# Mutating an antibody Fv against a GntR-type protein

The target is an HTH gntR-type domain-containing protein from Enterocloster clostridioformis: MKSIAKQRIDSIVYERLLENIKKGVWKSGDKLPSEPELSKQLSVSRASVRSALNKLKVIGLIEVRKGFLCVGRRGAF

The starting heavy (HC) and light (LC) chains, each numbered sequentially: VH: EVQLVESGAEVKKPGSSVKVSCKASGGSFSNYGVTWVRQAPGQGLEWVGGFSPYFDIENYAQKFQGRVTITADESTSTAYMELTSLTSEDTAVYYCARGLNIDWGAFDPWGQGTLVTVSS VL: DIQLTQSPSSLSASVGDRVTITCQASQDLGEFLNWYQQKPGKAPNLLIYDSDTLHTGVPSRFRGSGSGTDFTFTISSLQPEDIATYYCQQGLDSLPTFGQGTRLEIK

Predicted complex (target, then binder):
């Protein structure tokens, strides 16, 4: 079970990534920045980025293609 | 280059409180986690708690929950840790540190430490 | 809480020796384990983060490796200024913990 603080941090990182998809910063089929690149851009640990990316993967908004992450065909709203 | 400068040594009686400060010189805490780690004489490092000013999120080690509060004043680039209900087992050097990031994954830089002595 | 156990608790070595310290975690950390050096009377100093990433300005004789629950820290050629206590640390779940430390002395 994650701590309440960890749950809040993960949610915030998740919402920031989701906002980029919703606003079209990353479009359907676009390659996402790597985990280290996202960590630098968001000023959060790689562990927190990994958690947020996993949430996006579970709901199908991003997917793995040939060793990189990209926005899935369903894209956000 | 950011330096963390902590307040001076304190001598306290059991049952009292201490509030130590940590000032960021040449930087701030705005986009970083701040934390306190203590070290009793001859002992190892023990995390006390942390605060992320940007997210307004705090967390504390279980043994300190309820008697520690960590805050930050953005206007002065100064973080504070207050520890209440002191016992002799709280005698330690208290280091502040800044996270590499907004959360508390790893820590750099560190302050010079504040010695808190709790004795009758 | 995630417990970190370092081995050995202390050691003596000669200048030029290869030194190896291990850290074992009670849970899978992925690669998210860090290493610090603390010289006597000084604050800790970050050497390595995320298992094997050398922090800026740290000499290349320091290396880290491992993932999961078993991590290794190595000094390839011990220097006199490396007298210190070394700590592993993890920050998963926003609940950082430290290993008990390894005190390194020069013979």
């Amino acid at each position: 079970m994650k701590s309440i603080a960890k749950q809040r941090i993960d949610s915030i990182v998740y919402e920031r990534l989701l906002e980029n998809i919703k606003k079209g910063v990353w479009k359907s089929g676009d390659k996402l920045p790597s985990e280290p690149e996202l960590s630098k851009q968001l000023s959060v640990s790689r562990a927190s980025v990994r958690s947020a990316l996993n949430k996006l993967k579970v709901i199908g908004l991003i997917e793995v293609r040939k060793g990189f992450l990209c926005v899935g065909r369903r894209g956000a709203f | 280059e950011v330096q963390l400068v902590e307040s001076g040594a304190e001598v306290k009686k059991p049952g009292s409180s201490v509030k130590v400060s940590c000032k960021a010189s040449g930087g701030s805490f705005s986009n970083y986690g701040v934390t306190w780690v203590r070290q009793a004489p001859g002992q190892g490092l023990e995390w006390v708690g942390g605060f992320s000013p940007y997210f307004d999120i705090e967390n504390y080690a279980q043994k300190f929950q309820g008697r520690v509060t960590i805050t930050a004043d953005e206007s002065t680039s100064t973080a504070y840790m207050e520890l209440t209900s002191l016992t002799s087992e709280d005698t330690a050097v208290y280091y502040c540190a800044r996270g590499l990031n907004i959360d508390w994954g790893a820590f750099d830089p560190w302050g010079q430490g504040t010695l808190v002595t709790v004795s009758s | 809480d995630i417990q970190l156990t370092q081995s050995p608790s202390s050691l003596s070595a000669s200048v030029g020796d290869r030194v190896t310290i291990t850290c074992q975690a009670s849970q899978d950390l992925g690669e998210f384990l860090n290493w610090y050096q603390q010289k006597p009377g000084k604050a800790p100093n970050l050497l390595i983060y995320d298992s094997d990433t050398l922090h800026t300005g740290v000499p290349s004789r320091f290396r880290g490796s491992g993932s999961g629950t078993d991590f290794t820290f190595t000094i390839s050629s011990l220097q006199p200024e490396d007298i210190a206590t070394y700590y592993c640390q993890q920050g998963l779940d926003s609940l950082p913990t430290f290993g008990q430390g390894t005190r390194l002395e020069i013979k």

All structures and outcomes here are computed, and none has been tested by experiment.

## HC I57Y, HC D103S and LC F32I

HC Ile57 packs against target Ala5, Arg8 and Ile9, HC Asp103 hydrogen-bonds to target Ser45 and Ser48, and LC Phe32 rests on target Arg46, Ala47 and Arg50. With these mutations, predicted binding gets far worse. No reliable pose emerges, so no single mutation can be blamed. The starting design remains the parent, the best design so far.

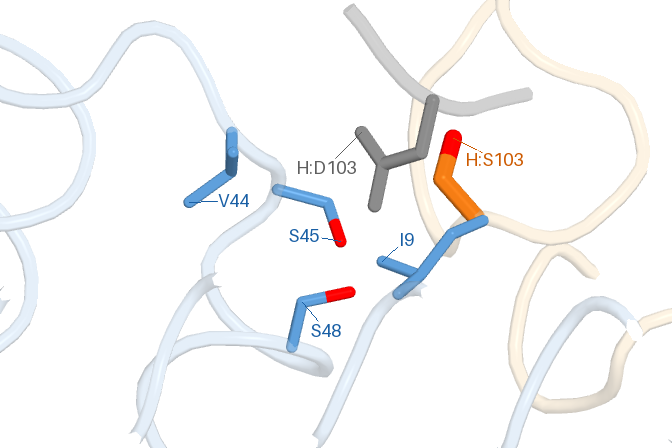
HC D103S overlaid on the parent pose near target Ser45 and Ser48, with the old side chain gray, the new orange and target residues blue. Dashes in these pictures mark polar contacts in a single prediction; the text follows the consensus of the predictions, so the two can differ.

## HC N59D and LC S94Y

HC Asn59 touches target Ala5, and LC Ser94 touches target Lys6. The pair probably makes no real difference to predicted affinity. HC Asp59 keeps its contact, while LC Tyr94 spreads across target Ala5, Lys6 and Ile9 and hydrogen-bonds to Ser48. Added contact evidently need not bring a gain, and the parent stays.

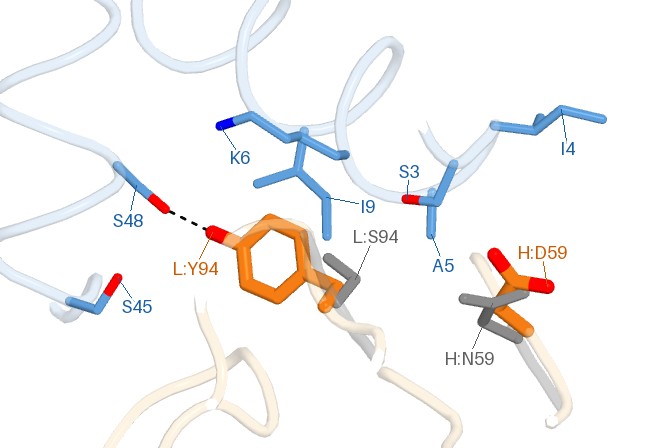
LC S94Y and HC N59D near target Ala5, Lys6, Ile9 and Ser48.

## HC F55V, HC D103S and LC E31D

HC Phe55 packs on target Ile12, HC Asp103 bonds to the target serines, and LC Glu31 forms salt bridges with target Arg46 and Arg50. The prediction flags a large affinity loss. The variant has no dependable pose and is dropped. All three side chains shrink and may no longer reach their partners.

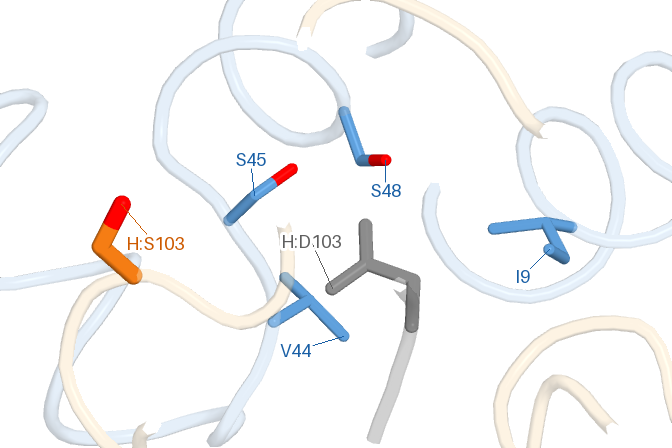
HC D103S overlaid on the parent pose near target Ile9, Val44, Ser45 and Ser48.

## HC D56E and LC D50Y

HC Asp56 hydrogen-bonds through its backbone to target Arg8, and LC Asp50 forms a salt bridge with target Arg46. The variant's predicted affinity trails the parent's by far. Its placement is uncertain, and it is discarded. Tyrosine cannot supply the charge that pairs with target Arg46, a plausible cause.

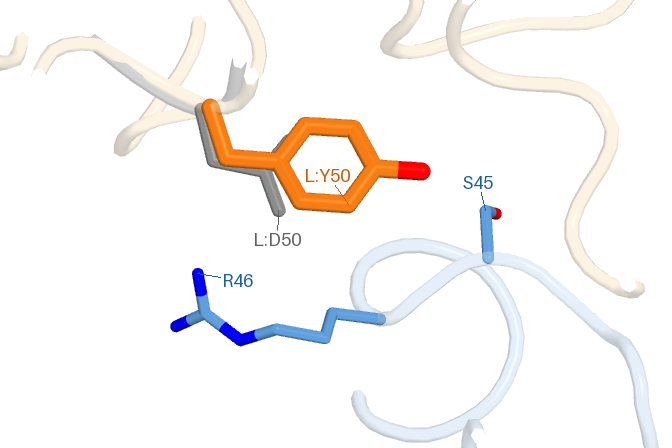
LC D50Y overlaid on the parent pose beside target Ser45 and Arg46.

## HC F55L and LC D50E

These mutations revisit HC Phe55, against target Ile12, and LC Asp50, paired with target Arg46. The variant is predicted to rank alongside the parent, which stays. HC Leu55 packs on target Ile9 and Ile12, and LC Glu50 preserves the salt bridge. Retaining hydrophobic bulk and negative charge probably explains the tolerance.

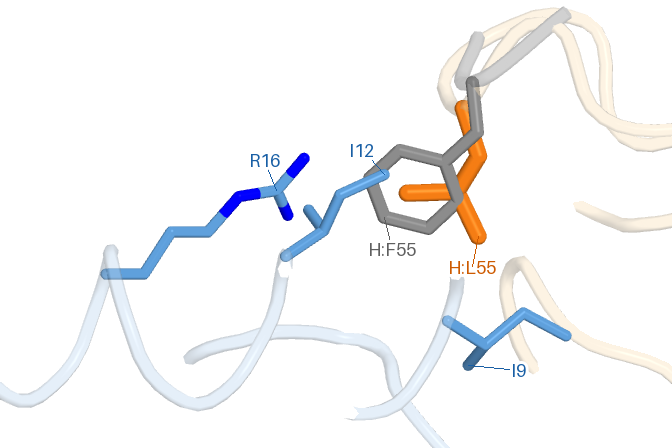
HC F55L beside target Ile9, Ile12 and Arg16.

## HC D56G, HC I102H and LC G30E

HC Asp56 bonds to target Arg8, HC Ile102 packs on target Ser43 with a backbone-to-backbone hydrogen bond, and LC Gly30 makes no steady contact. In the model, the variant outperforms the parent and replaces it. LC Glu30 gains a salt bridge to target Arg50, and HC His102 keeps the isoleucine's contacts. The new charge pair may outweigh the losses: HC Gly56 only grazes target Arg8, and HC Asp103 gives up part of its hold on the target serines.

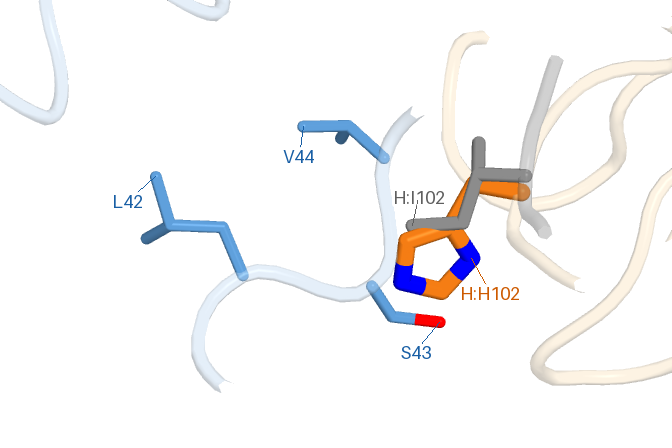
HC I102H beside target Leu42, Ser43 and Val44.

## HC N31R and HC Y54D

HC Asn31 just brushes target Ser43, while HC Tyr54 hydrogen-bonds to target Arg16. Predicted binding gets better, and both mutations are carried forward. HC Arg31 bonds to the backbone of target Lys40 and Gln41, and through its own backbone to Ser43. Arginine suits the exposed carbonyls at a helix end, which may explain the gain. HC Asp54 has no steady contact, but HC Phe55 now packs on target Arg16.

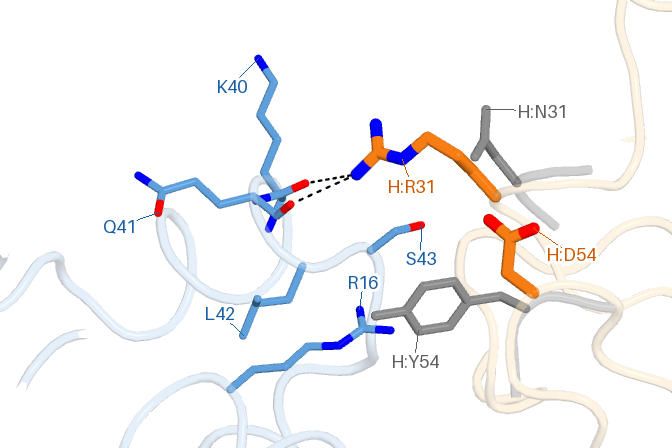
HC N31R and HC Y54D with target Arg16, Lys40, Gln41 and Ser43.

## HC R31N and LC E30G

These reversions remove HC Arg31, bonded to target Lys40, Gln41 and Ser43, and LC Glu30, paired with target Arg50. The likely result is a loss in predicted affinity, so the parent stays. The pose shifts, and both restored residues hardly reach the target. At least one of the longer side chains appears to matter.

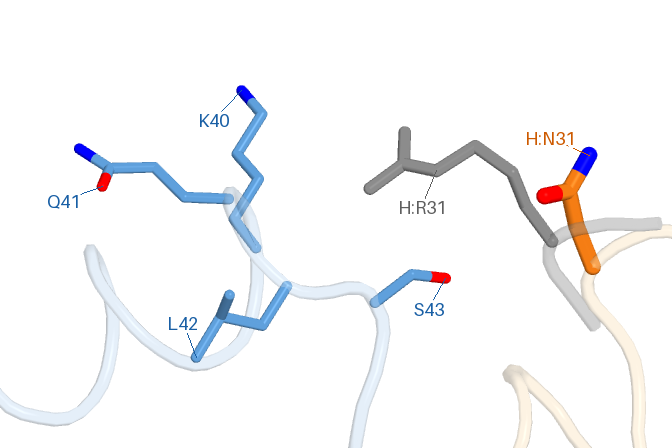
HC R31N near target Lys40, Gln41, Leu42 and Ser43.

## HC D103T and LC F32H

In this parent, HC Asp103 bonds to target Ser45 and Ser48 and touches Ile9 and Val44. LC Phe32 covers target Arg46, Ala47 and Arg50. The calculation signals a large drop in affinity. No trustworthy pose is found, and the variant is rejected. Threonine lacks the carboxylate that accepts hydrogen bonds, and histidine offers a smaller, more polar ring; either could be responsible.

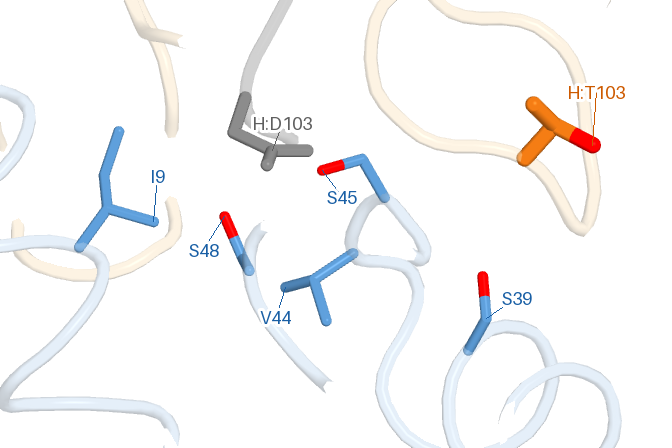
HC D103T overlaid on the parent pose near target Val44, Ser45 and Ser48.

## HC G56D, LC F32Y and LC G91V

HC Gly56 grazes target Arg8, LC Phe32 lies on target Arg46, Ala47 and Arg50, and LC Gly91 grazes Ala47. Predicted affinity falls far short of the parent's. The variant has no convincing pose and is set aside. Both LC mutations add bulk near target Ala47, so crowding is possible.

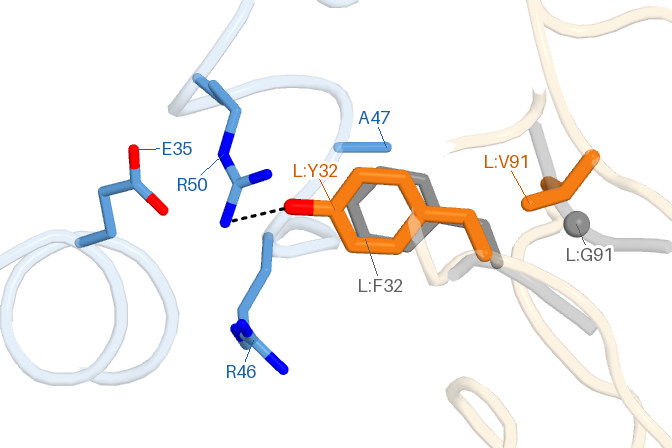
LC F32Y and LC G91V with target Glu35, Arg46, Ala47 and Arg50.

## HC R31Q, HC H102L and LC D93W

HC Arg31 bonds to target Lys40, Gln41 and Ser43, HC His102 holds Ser43, and LC Asp93 scarcely meets target Lys6. The variant is expected to bind about as well as the parent, which is retained. HC Gln31 bonds only to target Ser43, HC Leu102 keeps the backbone bond and also touches target Val44, and LC Trp93 packs on target Arg8. New packing may offset the lost hydrogen bonds.

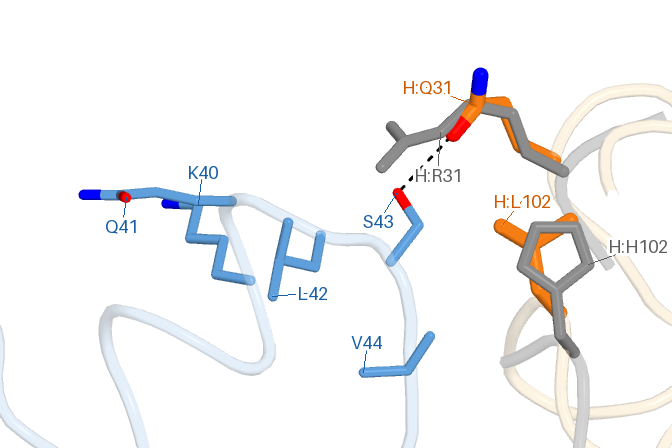
HC H102L and HC R31Q near target Lys40, Gln41, Ser43 and Val44.

## HC F55Y and LC E30N

HC Phe55 packs on target Ile12, Arg16 and Val44, and LC Glu30 pairs with target Arg50. As modelled, the variant underperforms the parent and is dropped. HC Tyr55 keeps the packing and adds hydrogen bonds to target Arg16 and the Leu42 backbone, but LC Asn30 loses the salt bridge. Together with the LC E30G variant, this suggests that the charge matters.

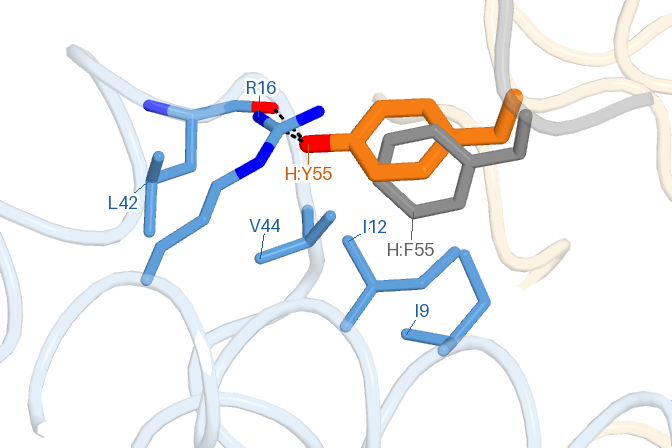
HC F55Y with target Ile12, Arg16, Leu42 and Val44.

## HC G56D and HC N101G

HC Gly56 grazes target Arg8, and HC Asn101 packs along target Ser43, Val44 and Ser45. Predicted binding improves, making this the new parent. HC Asp56 restores the backbone bond to target Arg8, while HC Gly101 makes little contact and HC Arg31 loses its bond to target Lys40. The restored bond may help, or glycine may let the loop settle more comfortably.

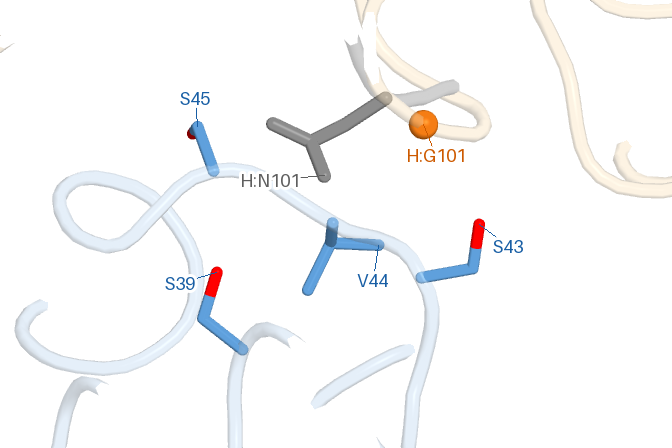
HC N101G beside target Ser43, Val44 and Ser45.

## HC R31I, HC G101N and HC G105T

HC Arg31 bonds to target Gln41 and Ser43, HC Gly101 skims target Ser43 and Val44, and HC Gly105 skims Ser45. The prediction points to lower affinity, so the parent stays. HC Asn101 and HC Thr105 add contacts along that target loop, but HC Ile31 barely reaches Ser43. Its inability to form side-chain hydrogen bonds may be the cost.

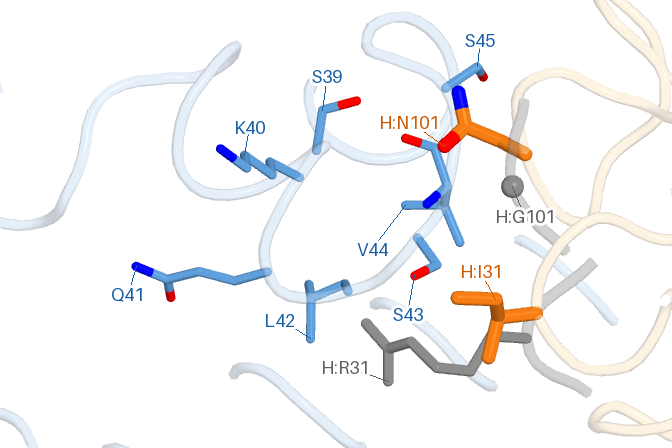
HC G101N and HC R31I near target Gln41, Ser43, Val44 and Ser45.

## HC R31H and LC S94Y

HC Arg31 engages target Gln41 and Ser43, and LC Ser94 touches target Lys6. The model flags an affinity loss, and neither mutation is kept. HC His31 makes only glancing contact with target Ser43, while LC Tyr94 packs on target Arg8. Since LC S94Y appeared earlier in a neutral variant, losing the arginine is the likelier cause.

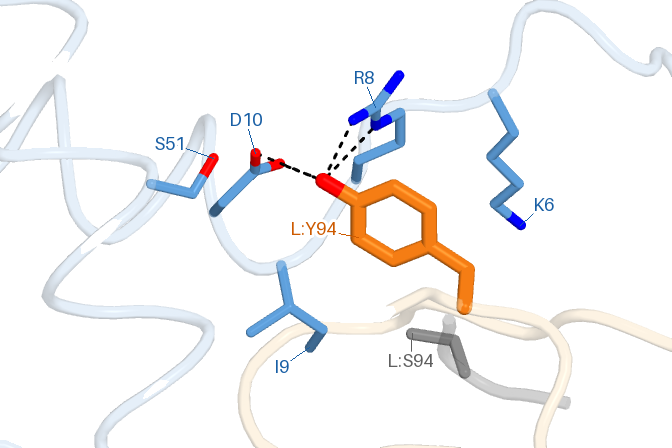
LC S94Y near target Lys6, Arg8 and Ile9.

## HC G101R and LC D50N

HC Gly101 lies lightly against target Ser43 and Val44, and LC Asp50 pairs with target Arg46. Predicted affinity lags far behind the parent's. No credible pose results, and the parent stands. Arginine may crowd the target loop, while asparagine removes the charge facing target Arg46.

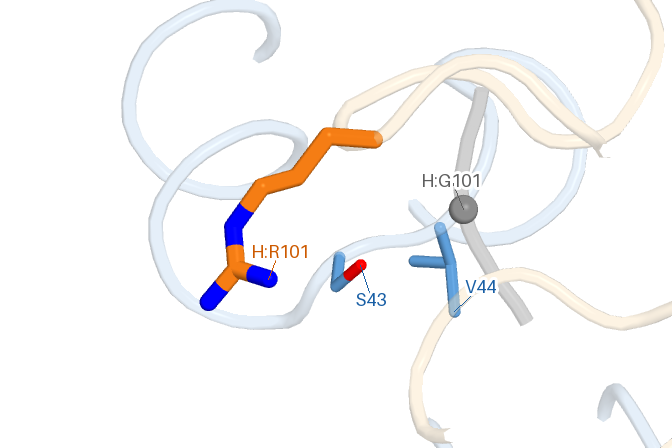
HC G101R overlaid on the parent pose beside target Ser43 and Val44.

## The resulting design

The best design carries HC N31R, Y54D, N101G and I102H with LC G30E. It has a confidently modelled interface and is predicted to bind far better than the start.

Its sequence is: VH: EVQLVESGAEVKKPGSSVKVSCKASGGSFSRYGVTWVRQAPGQGLEWVGGFSPDFDIENYAQKFQGRVTITADESTSTAYMELTSLTSEDTAVYYCARGLGHDWGAFDPWGQGTLVTVSS VL: DIQLTQSPSSLSASVGDRVTITCQASQDLEEFLNWYQQKPGKAPNLLIYDSDTLHTGVPSRFRGSGSGTDFTFTISSLQPEDIATYYCQQGLDSLPTFGQGTRLEIK

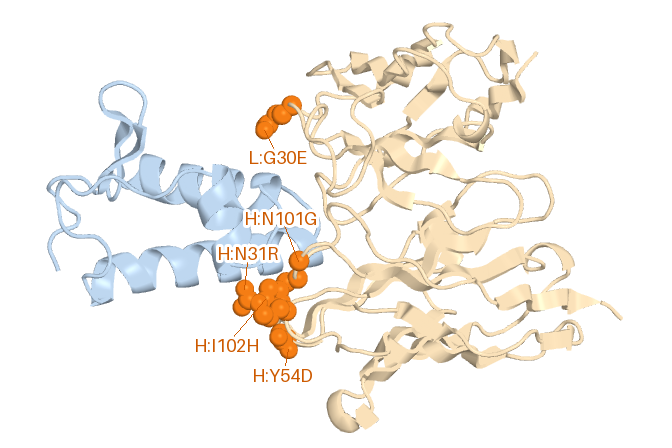
The final complex, with the target pale blue, the binder pale orange and side chains that differ from the start as orange spheres.

## What the target wants

The predictions favor acidic residues at LC 30, 31 and 50, facing target Arg46 and Arg50, with LC Phe32 packed against those arginines. They also favor hydrophobic side chains at HC 55 and 57, over target Ala5, Ile9 and Ile12, with HC Asp56 between them bonding through its backbone to target Arg8.

Along the target's Gln41 to Ser48 stretch, the preferred partners are a long hydrogen-bond donor at HC 31, ideally arginine, glycine at HC 101, and aspartate at HC 103. HC 102 bonds through its backbone and accepts several side chains.

The predictions argue against removing the LC 30 or LC 50 charge and against replacing HC Asp103 or LC Phe32. Because mutations always came in groups, these preferences are inferences from recurring patterns.